Interviewer: The target is a tail fiber assembly protein from Pantoea, with this sequence: MMEFSRFTSGEPVLANDKSLKQRHGVLFLFDENGNEWYQCQKLFSVNTVKVAYDSNGIIRSVAKDVSMLWPFELSVAEVSLDDKSDLIDSSGCWKYENGKIFKNEDSVFCGSKSDFEAARGELLDSALKNITLLHIKLMLKIPLNKEEDDSLHHWIGYMDTLSAMNSNDYKTLKLPDLPEMNV

The starting minibinder is: PSLRELRAQLREEFIPKLAKTAPGLAENHRGMLENAADDEDFEEVAEFLKEKYPGIFRKFLEQ

Backbone model:
């Protein structure tokens, strides 16, 4: 499994690479050992997931095709594909350390307080969309059937739960998944 | 594929795919493609991209 130290911008050494930079603006990265990024890409396995992570181990970019990464100020490592490989993203919720990928220390939510508030807002908007027709029926005094009534109560409770969360506690809070009735 | 088809594929398929993981690099490559003044400049840019992104070009450049 390949792993490279943090990459930063650098000047190309080979004449052809210098020409590419001068004529077309091609950019180059080098790790702390002088390994050039385009050459490093050739050393990765095809059947792995590649992660670019910052100095705190937070994954900022992920791809199965290593050529799709640009690890400016990031380290790069590869890990074996498994059932969780498709769940790994650049949201800040995933960390890399010592060959392992795991959720950030707060387990469920990662990012800034602002990111938490935005994520909660998206869940609230989704919940509202799911009850909009039911809410219109209630405003028009059209009776709901049992299934519709149960769904409406469930969504209202979900919205109440989200709204009650104190965003100052975001590092210890878990945003609940959308209810399964939302398929 | 013709040079015109390849240019369209790079602009419409490659650049957006790269932008998902490396938006700054994608913008740089978009500029390289837009600044190619003639077929010779375009072929040079395409050869660079072929060498640096072999997985993307293998399917489109096997002719």
């Amino acid at each position: 499994m390949m792993e490279f130290s943090r990459f930063t911008s650098g000047e190309p050494v080979l004449a052809n690479d210098k020409s590419l930079k001068q004529r077309h603006g091609v950019l180059f990265l080098f790790d702390e050992n002088g390994n050039e990024w385009y050459q490093c890409q050739k050393l990765f396995s095809v059947n792995t997931v590649k992660v670019a992570y910052d100095s705190n181990g937070i994954i900022r970019s992920v791809a199965k095709d290593v050529s799709m990464l640009w690890p400016f100020e990031l380290s790069v490592a590869e890990v074996s594909l498994d059932d969780k490989s498709d769940l790994i993203d650049s949201s800040g919720c995933w960390k890399y350390e010592n060959g392992k990928i795991f959720k950030n220390e707060d387990s469920v939510f990662c990012g800034s307080k602002s990111d938490f508030e935005a994520a909660r807002g998206e869940l609230l908007d989704s919940a509202l969309k799911n009850i909009t027709l039911l809410h219109i029926k209630l405003m028009l005094k059209i009776p709901l059937n049992k299934e519709e009534d149960d769904s409406l109560h469930h969504w209202i409770g979900y919205m109440d739960t989200l709204s009650a969360m104190n965003s100052n506690d975001y590092k210890t809070l878990k945003l609940p998944d959308l209810p399964e009735m939302n398929v | 594929p013709s040079l015109r088809e390849l240019r369209a594929q790079l602009r419409e398929e490659f650049i957006p795919k790269l932008a998902k993981t490396a938006p700054g690099l994608a913008e740089n490559h978009r500029g390289m493609l837009e600044n190619a003044a003639d077929d010779e400049d375009f072929e040079e840019v395409a050869e660079f991209l072929k060498e640096k992104y072999p997985g993307i070009f293998r399917k489109f450049l096997e002719q």

Designer: All structures and binding changes here are computed predictions, not laboratory measurements.

Interviewer: Does binding get worse or better with the binder swap E62L?

Designer: Most likely neither, by the prediction. Position 62 is in helix 4, and neither glutamate nor leucine there keeps steady contact with the target, which may be why losing the charge matters little. The starting design remains the parent, the best so far on which each candidate is built.

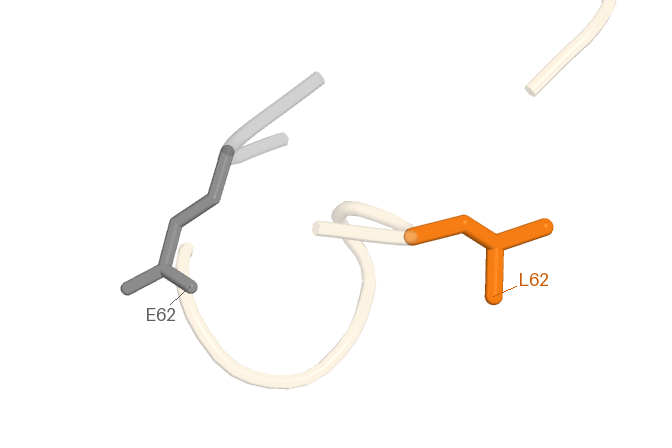
E62L with the old binder overlaid and no target residue near enough to draw; close-ups show old side chains in gray, new ones in orange and target residues in blue. Here and below, any dashes link polar atoms that lie close in one sampled model; a bond that most other predictions lack is treated as absent in the text.

Interviewer: Do A22E and F48Y together make it a weaker binder?

Designer: Yes, it is predicted to be far weaker. In the parent, loop residue A22 rests on the target's W70, while F48 in helix 3 nestles against the target's L20, V26 and Y38. The candidate has no reliable docked position. Both swaps bring polar groups to greasy surfaces, so either could be responsible. Neither is kept.

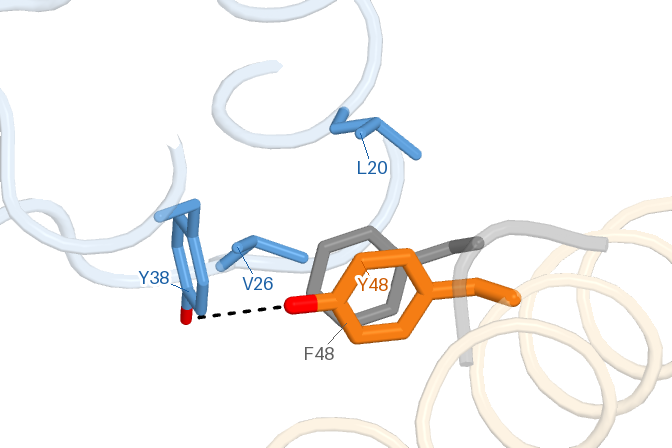
F48Y with the target's L20, V26 and Y38.

Interviewer: Before I put F48H on the order sheet, does it hurt binding?

Designer: Yes, predicted binding suffers. Phenylalanine's fit against the target's L20, V26 and Y38 gives way to an uncertain complex. Histidine keeps a ring but is smaller and more polar, probably a poor match for this hydrophobic patch. F48 stays.

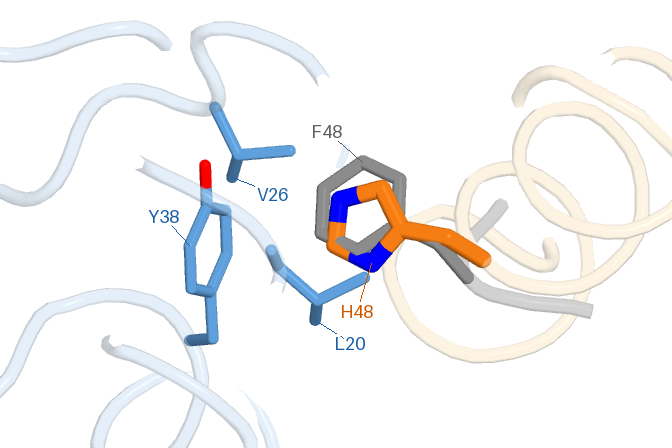
F48H beside the target's L20, V26 and Y38.

Interviewer: Might a candidate with L49F and Q63N bind more poorly?

Designer: No, it is expected to bind far better, and it becomes the parent. Neither position 49 in helix 3 nor position 63 at the tail touches the target steadily, before or after. The binder's T21 gains packing against the target's M68, but that hardly explains so large a change. The bigger ring might settle the binder's own fold, though neither swap can be credited alone.

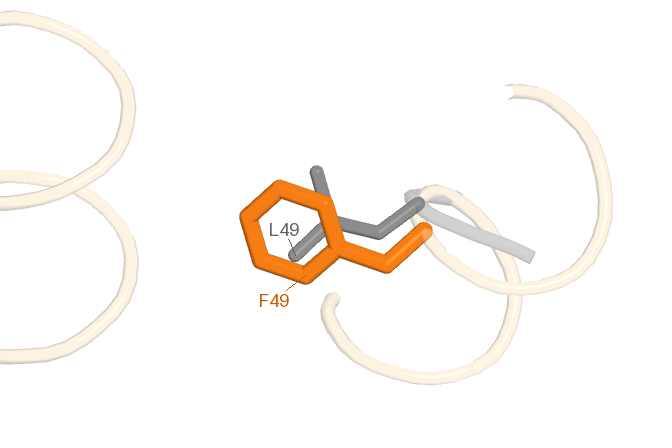
L49F, with no target residue close enough to draw.

Interviewer: Do F14M and T21H render the binder less effective?

Designer: Yes, less effective in the prediction, so both are dropped. In the parent, these helix 1 residues lean on the target's M68, and T21 also hydrogen bonds to its backbone. Methionine at 14 loses the contact, while histidine at 21 keeps the packing without the bond. Either loss might outweigh the packing that the binder's A22 picks up on the target's W70.

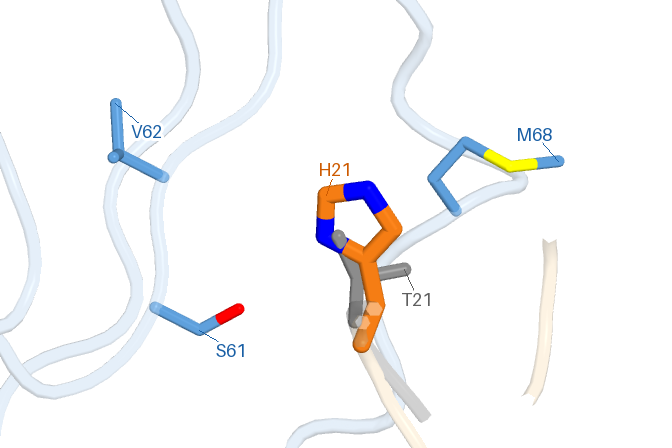
T21H with the target's S61, V62 and M68.

Interviewer: If Y53W goes into the binder, is the complex more or less stable?

Designer: Much less stable, as modelled. The parent's Y53, in the loop after helix 3, lies against the target's S67. With tryptophan, the binder cannot be placed with confidence, perhaps because the double ring is too bulky here. The parent stands.

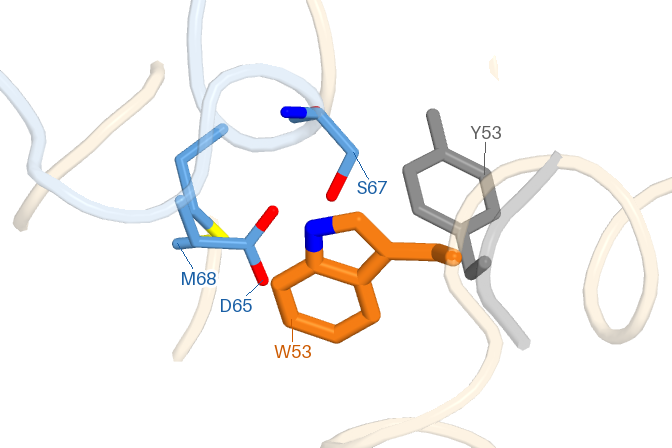
Y53W near the target's D65, S67 and M68.

Interviewer: Is binding worse or better with E51P?

Designer: Far worse, the prediction says, and the swap is discarded. Glutamate and proline both only graze the target's K42, so contacts don't explain it. Position 51 lies in helix 3, and proline, lacking a backbone hydrogen to donate, may distort the helix that presents the binder's E44 and F48.

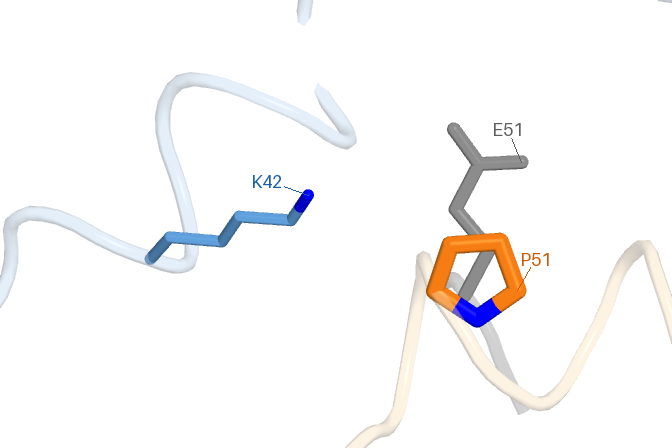
E51P and the target's K42, with the old binder laid onto the new pose.

Interviewer: Does L18D make this a weaker binder?

Designer: Yes, a much weaker one is predicted. L18 in the binder's helix 1 presses on the target's M68, whereas aspartate leaves no dependable bound arrangement. Burying a charge against methionine probably costs too much, since the charge must shed water without gaining a partner. Leucine stays.

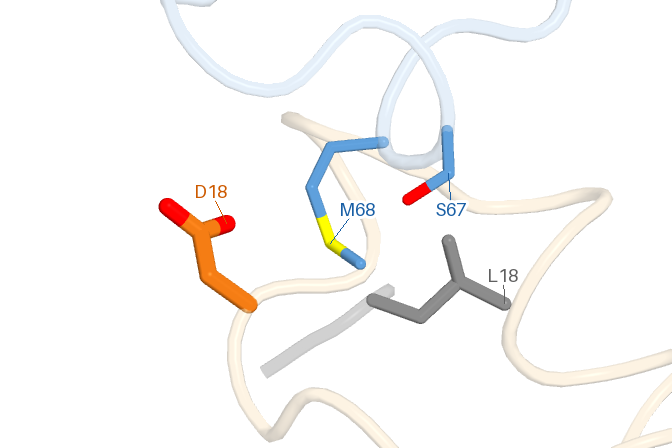
L18D laid onto the parent's pose, with the target's S67 and M68.

Interviewer: And before I order L18F, does that hurt binding?

Designer: Yes, computed binding suffers badly. Again, leucine's contact with the target's M68 gives way to an uncertain complex. Since a charged residue and a large greasy one both fare poorly, I infer that this position needs the shape of leucine as well as its hydrophobicity. The parent keeps L18.

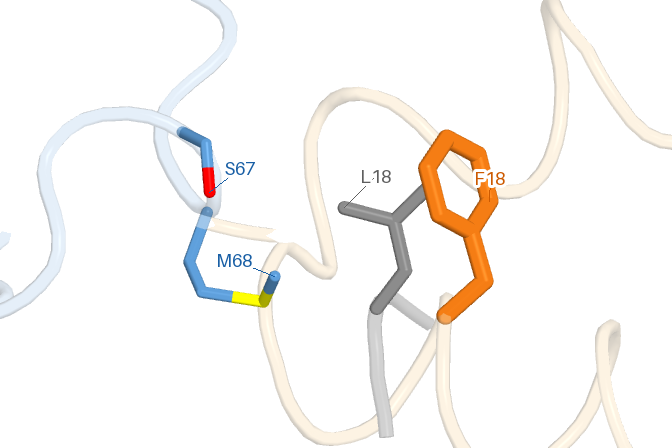
L18F laid onto the parent's pose, beside the target's S67 and M68.

Interviewer: Should I expect poorer binding from H29R with Y53M?

Designer: Yes, poorer binding is expected. In helix 2, arginine hydrogen bonds to the target's Y38, which histidine only brushes. But methionine at 53 scarcely reaches the target's S67, where tyrosine packs. The binder's I56 gains a backbone hydrogen bond to the target's D65, while its F14 and K17 come away from the target's M68. New hydrogen bonds evidently need not mean a net gain. The swaps' effects can't be separated, and neither is kept.

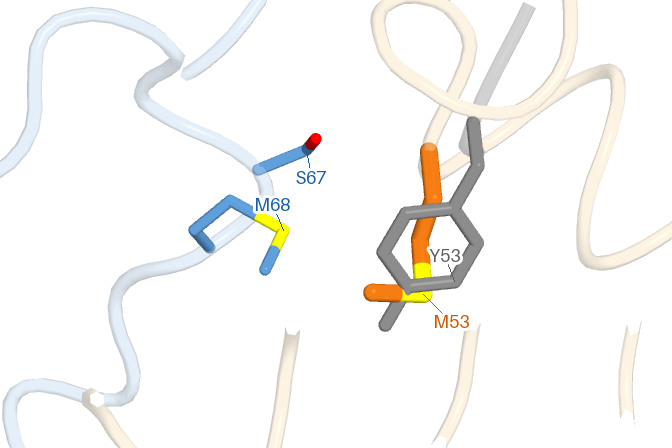
Y53M with the target's S67 and M68.

Interviewer: Is the binder less effective with E44L and F48L?

Designer: Yes, far less effective as modelled, so the parent is unchanged. Its E44, in helix 3, forms a salt bridge with the target's R23 and both hydrogen bonds to and rests against H24. Its F48 covers the target's L20, V26 and Y38. With two leucines, no convincing complex emerges. Leucine offers neither the charge nor the broad ring, and either absence could matter.

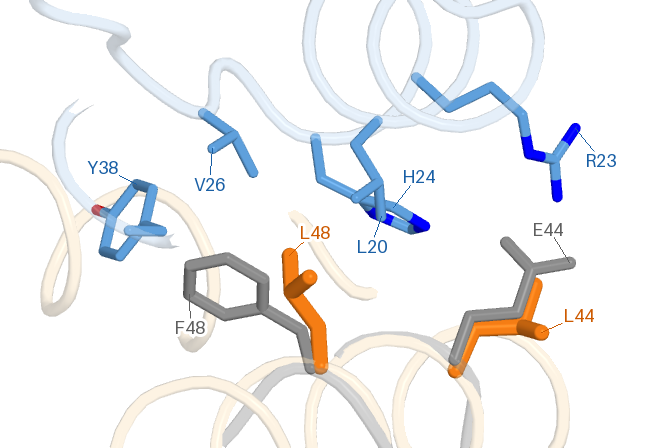
F48L and E44L laid onto the parent's pose, with the target's L20, R23, H24, V26 and Y38.

Interviewer: With N28L, would the complex be more or less stable?

Designer: Less stable, by the prediction. N28 in the binder's helix 2 hydrogen bonds to the backbone of the target's G25 and touches L27. Leucine packs against both but cannot make that bond, which probably explains the decline. The binder's K17 gains a salt bridge to the target's D65, and its E51 and P54 engage the target's K42, without making up the difference. N28 stays.

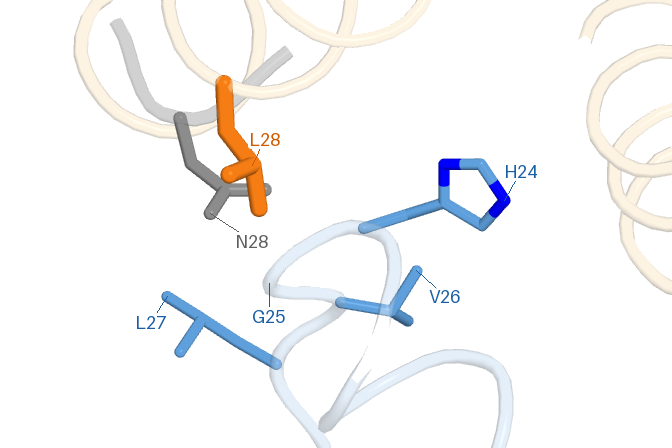
N28L with the target's H24, G25, V26 and L27.

Interviewer: Does E44W make binding worse or better?

Designer: Predicted binding is far worse. Tryptophan lies against the target's L20, giving up glutamate's salt bridge to R23 and its hydrogen bond and packing with H24. The binder's E51 adds a backbone hydrogen bond to the target's K42, but bulk seems no substitute for the polar pairing at 44. The swap is dropped.

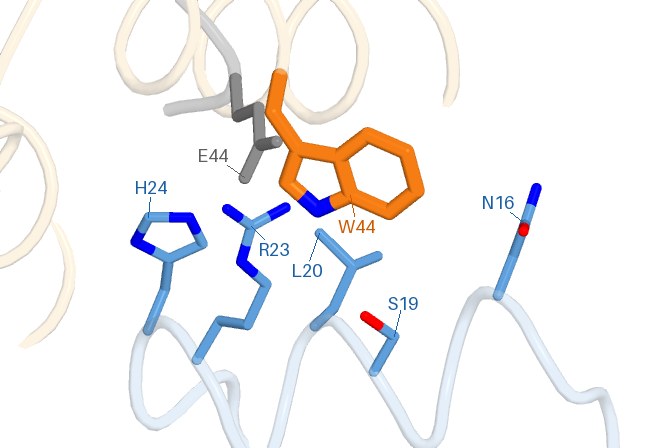
E44W among the target's N16, S19, L20, R23 and H24.

Interviewer: I wonder whether K17L makes the binder weaker.

Designer: Yes, it is computed to be weaker, and lysine stays. Both residues reach from helix 1 to pack against the target's M68, but with leucine the binder's F14 loses its own contact with M68. Making one residue greasier may disturb how its neighbours fit.

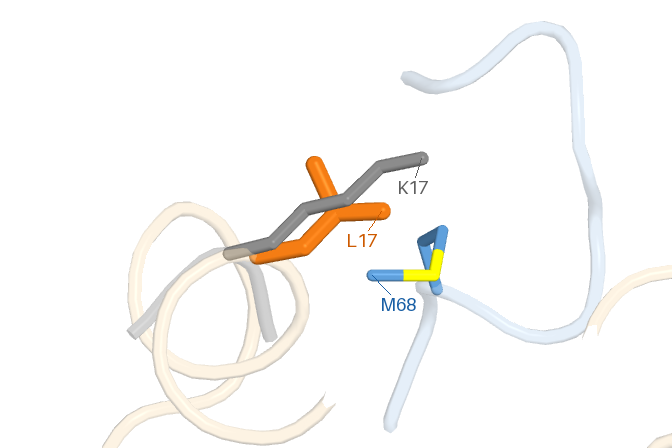
K17L beside the target's M68.

Interviewer: Before H29Y goes on the order sheet, does it hurt binding?

Designer: No, it is predicted to help. Histidine only skims the target's Y38, whereas tyrosine hydrogen bonds to it, plausibly thanks to its longer reach. The binder's K17 also gains a salt bridge with the target's D65, though its N28 stops packing against the target's L27. Arginine at 29 bonds to Y38 too, but Y53M obscures its effect in that candidate. H29Y joins L49F and Q63N in the new parent.

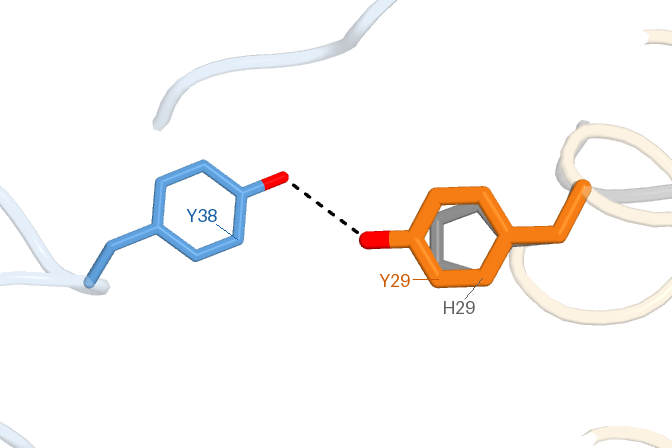
H29Y with the target's Y38.

Interviewer: Might the M32V candidate bind more poorly?

Designer: Yes, much poorer binding is expected. M32 in the binder's helix 2 spans the target's H24 and V26. Valine reaches only H24, and the binder's E44 loses its packing there, although its N28 regains the target's L27. A short, branched side chain probably cannot fill the space that flexible methionine does. M32 is retained.

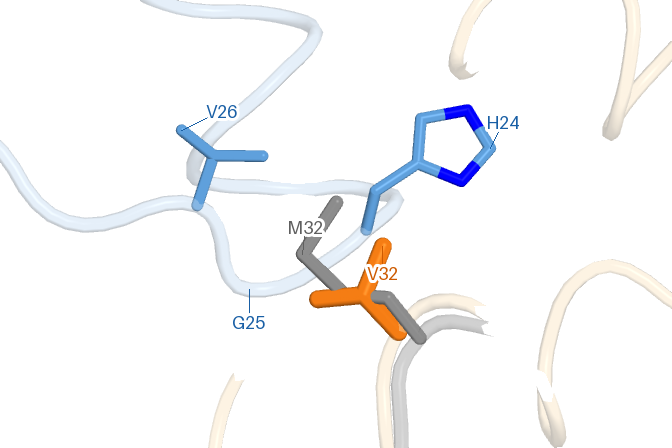
M32V with the target's H24, G25 and V26.

Interviewer: Does E51Y render the binder less effective?

Designer: Yes, less effective in the prediction, so E51 stays. This helix 3 glutamate lightly touches the target's N16 and K42, and tyrosine only grazes K42. Such faint contacts explain little, though a negative charge near that lysine may be useful.

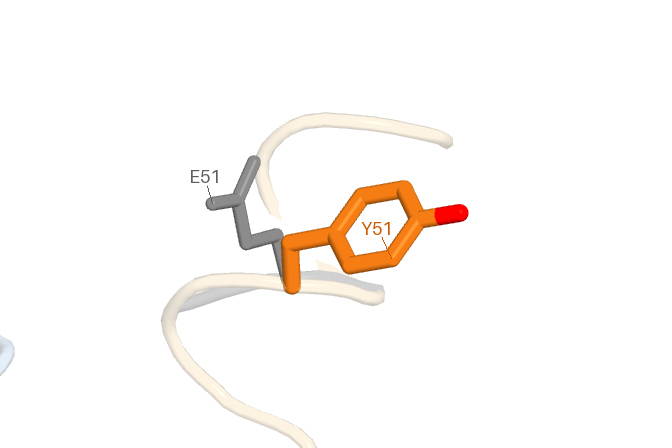
E51Y with the old binder laid onto the new pose and no target residue near enough to draw.

Interviewer: If Y53H goes in, is the complex more or less stable?

Designer: More stable, as modelled, and the swap is kept. Tyrosine in this loop rests against the target's Y38 and S67. Histidine packs against S67 and hydrogen bonds to both its side chain and its backbone. A compact polar ring may suit that serine better than tyrosine, tryptophan or methionine does.

The binder also shifts. Its T21 gains a backbone hydrogen bond to the target's S61, and its A22 and N28 settle against the target's W70 and L27, respectively. Its F14 and K17 leave the target's M68, and the salt bridge from K17 to the target's D65 goes. The gain may reflect this whole rearrangement.

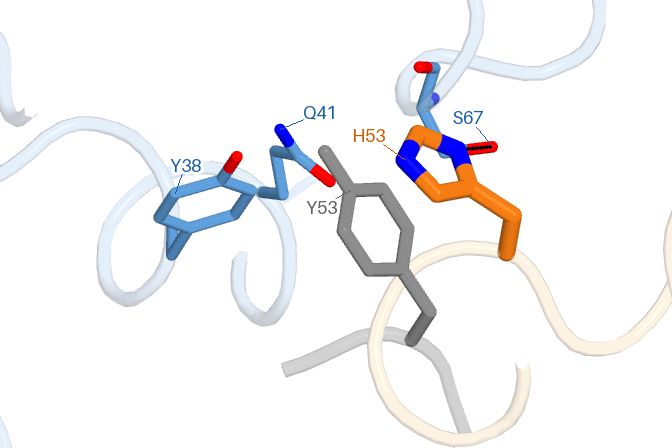
Y53H with the target's Y38, Q41 and S67.

Interviewer: Which design is best overall?

Designer: The one carrying H29Y, L49F, Y53H and Q63N. It is predicted to bind far better than the start, with a confidently modelled interface. Its sequence is: PSLRELRAQLREEFIPKLAKTAPGLAENYRGMLENAADDEDFEEVAEFFKEKHPGIFRKFLEN

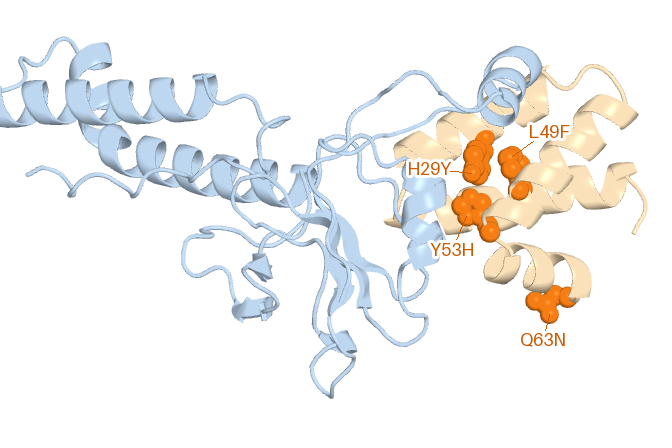
The whole final complex, with the target pale blue, the binder pale orange and side chains that differ from the start as orange spheres.

Interviewer: What does this target want from a binder?

Designer: The predictions favor closely fitted hydrophobic side chains on two patches. The binder's F48 covers the target's L20, V26 and Y38, with the long M32 alongside on the target's H24 and V26. On the other patch, the binder's L18, T21 and I56 gather around the target's M68, while its A22 and L25 meet the target's W70.

Around those patches, they favor specific polar partners: an acid at binder position 44 for the target's R23 and H24, asparagine at 28 and threonine at 21 for the target's backbone, tyrosine at 29 for its Y38, and histidine at 53 for its S67. Away from the interface, the binder's F49 and N63 are favored as a pair.

They argue against charge or extra bulk at binder position 18, histidine at 48, a short side chain at 32, tryptophan at 53, proline or tyrosine at 51, and greasy replacements at 17, 28 or 44.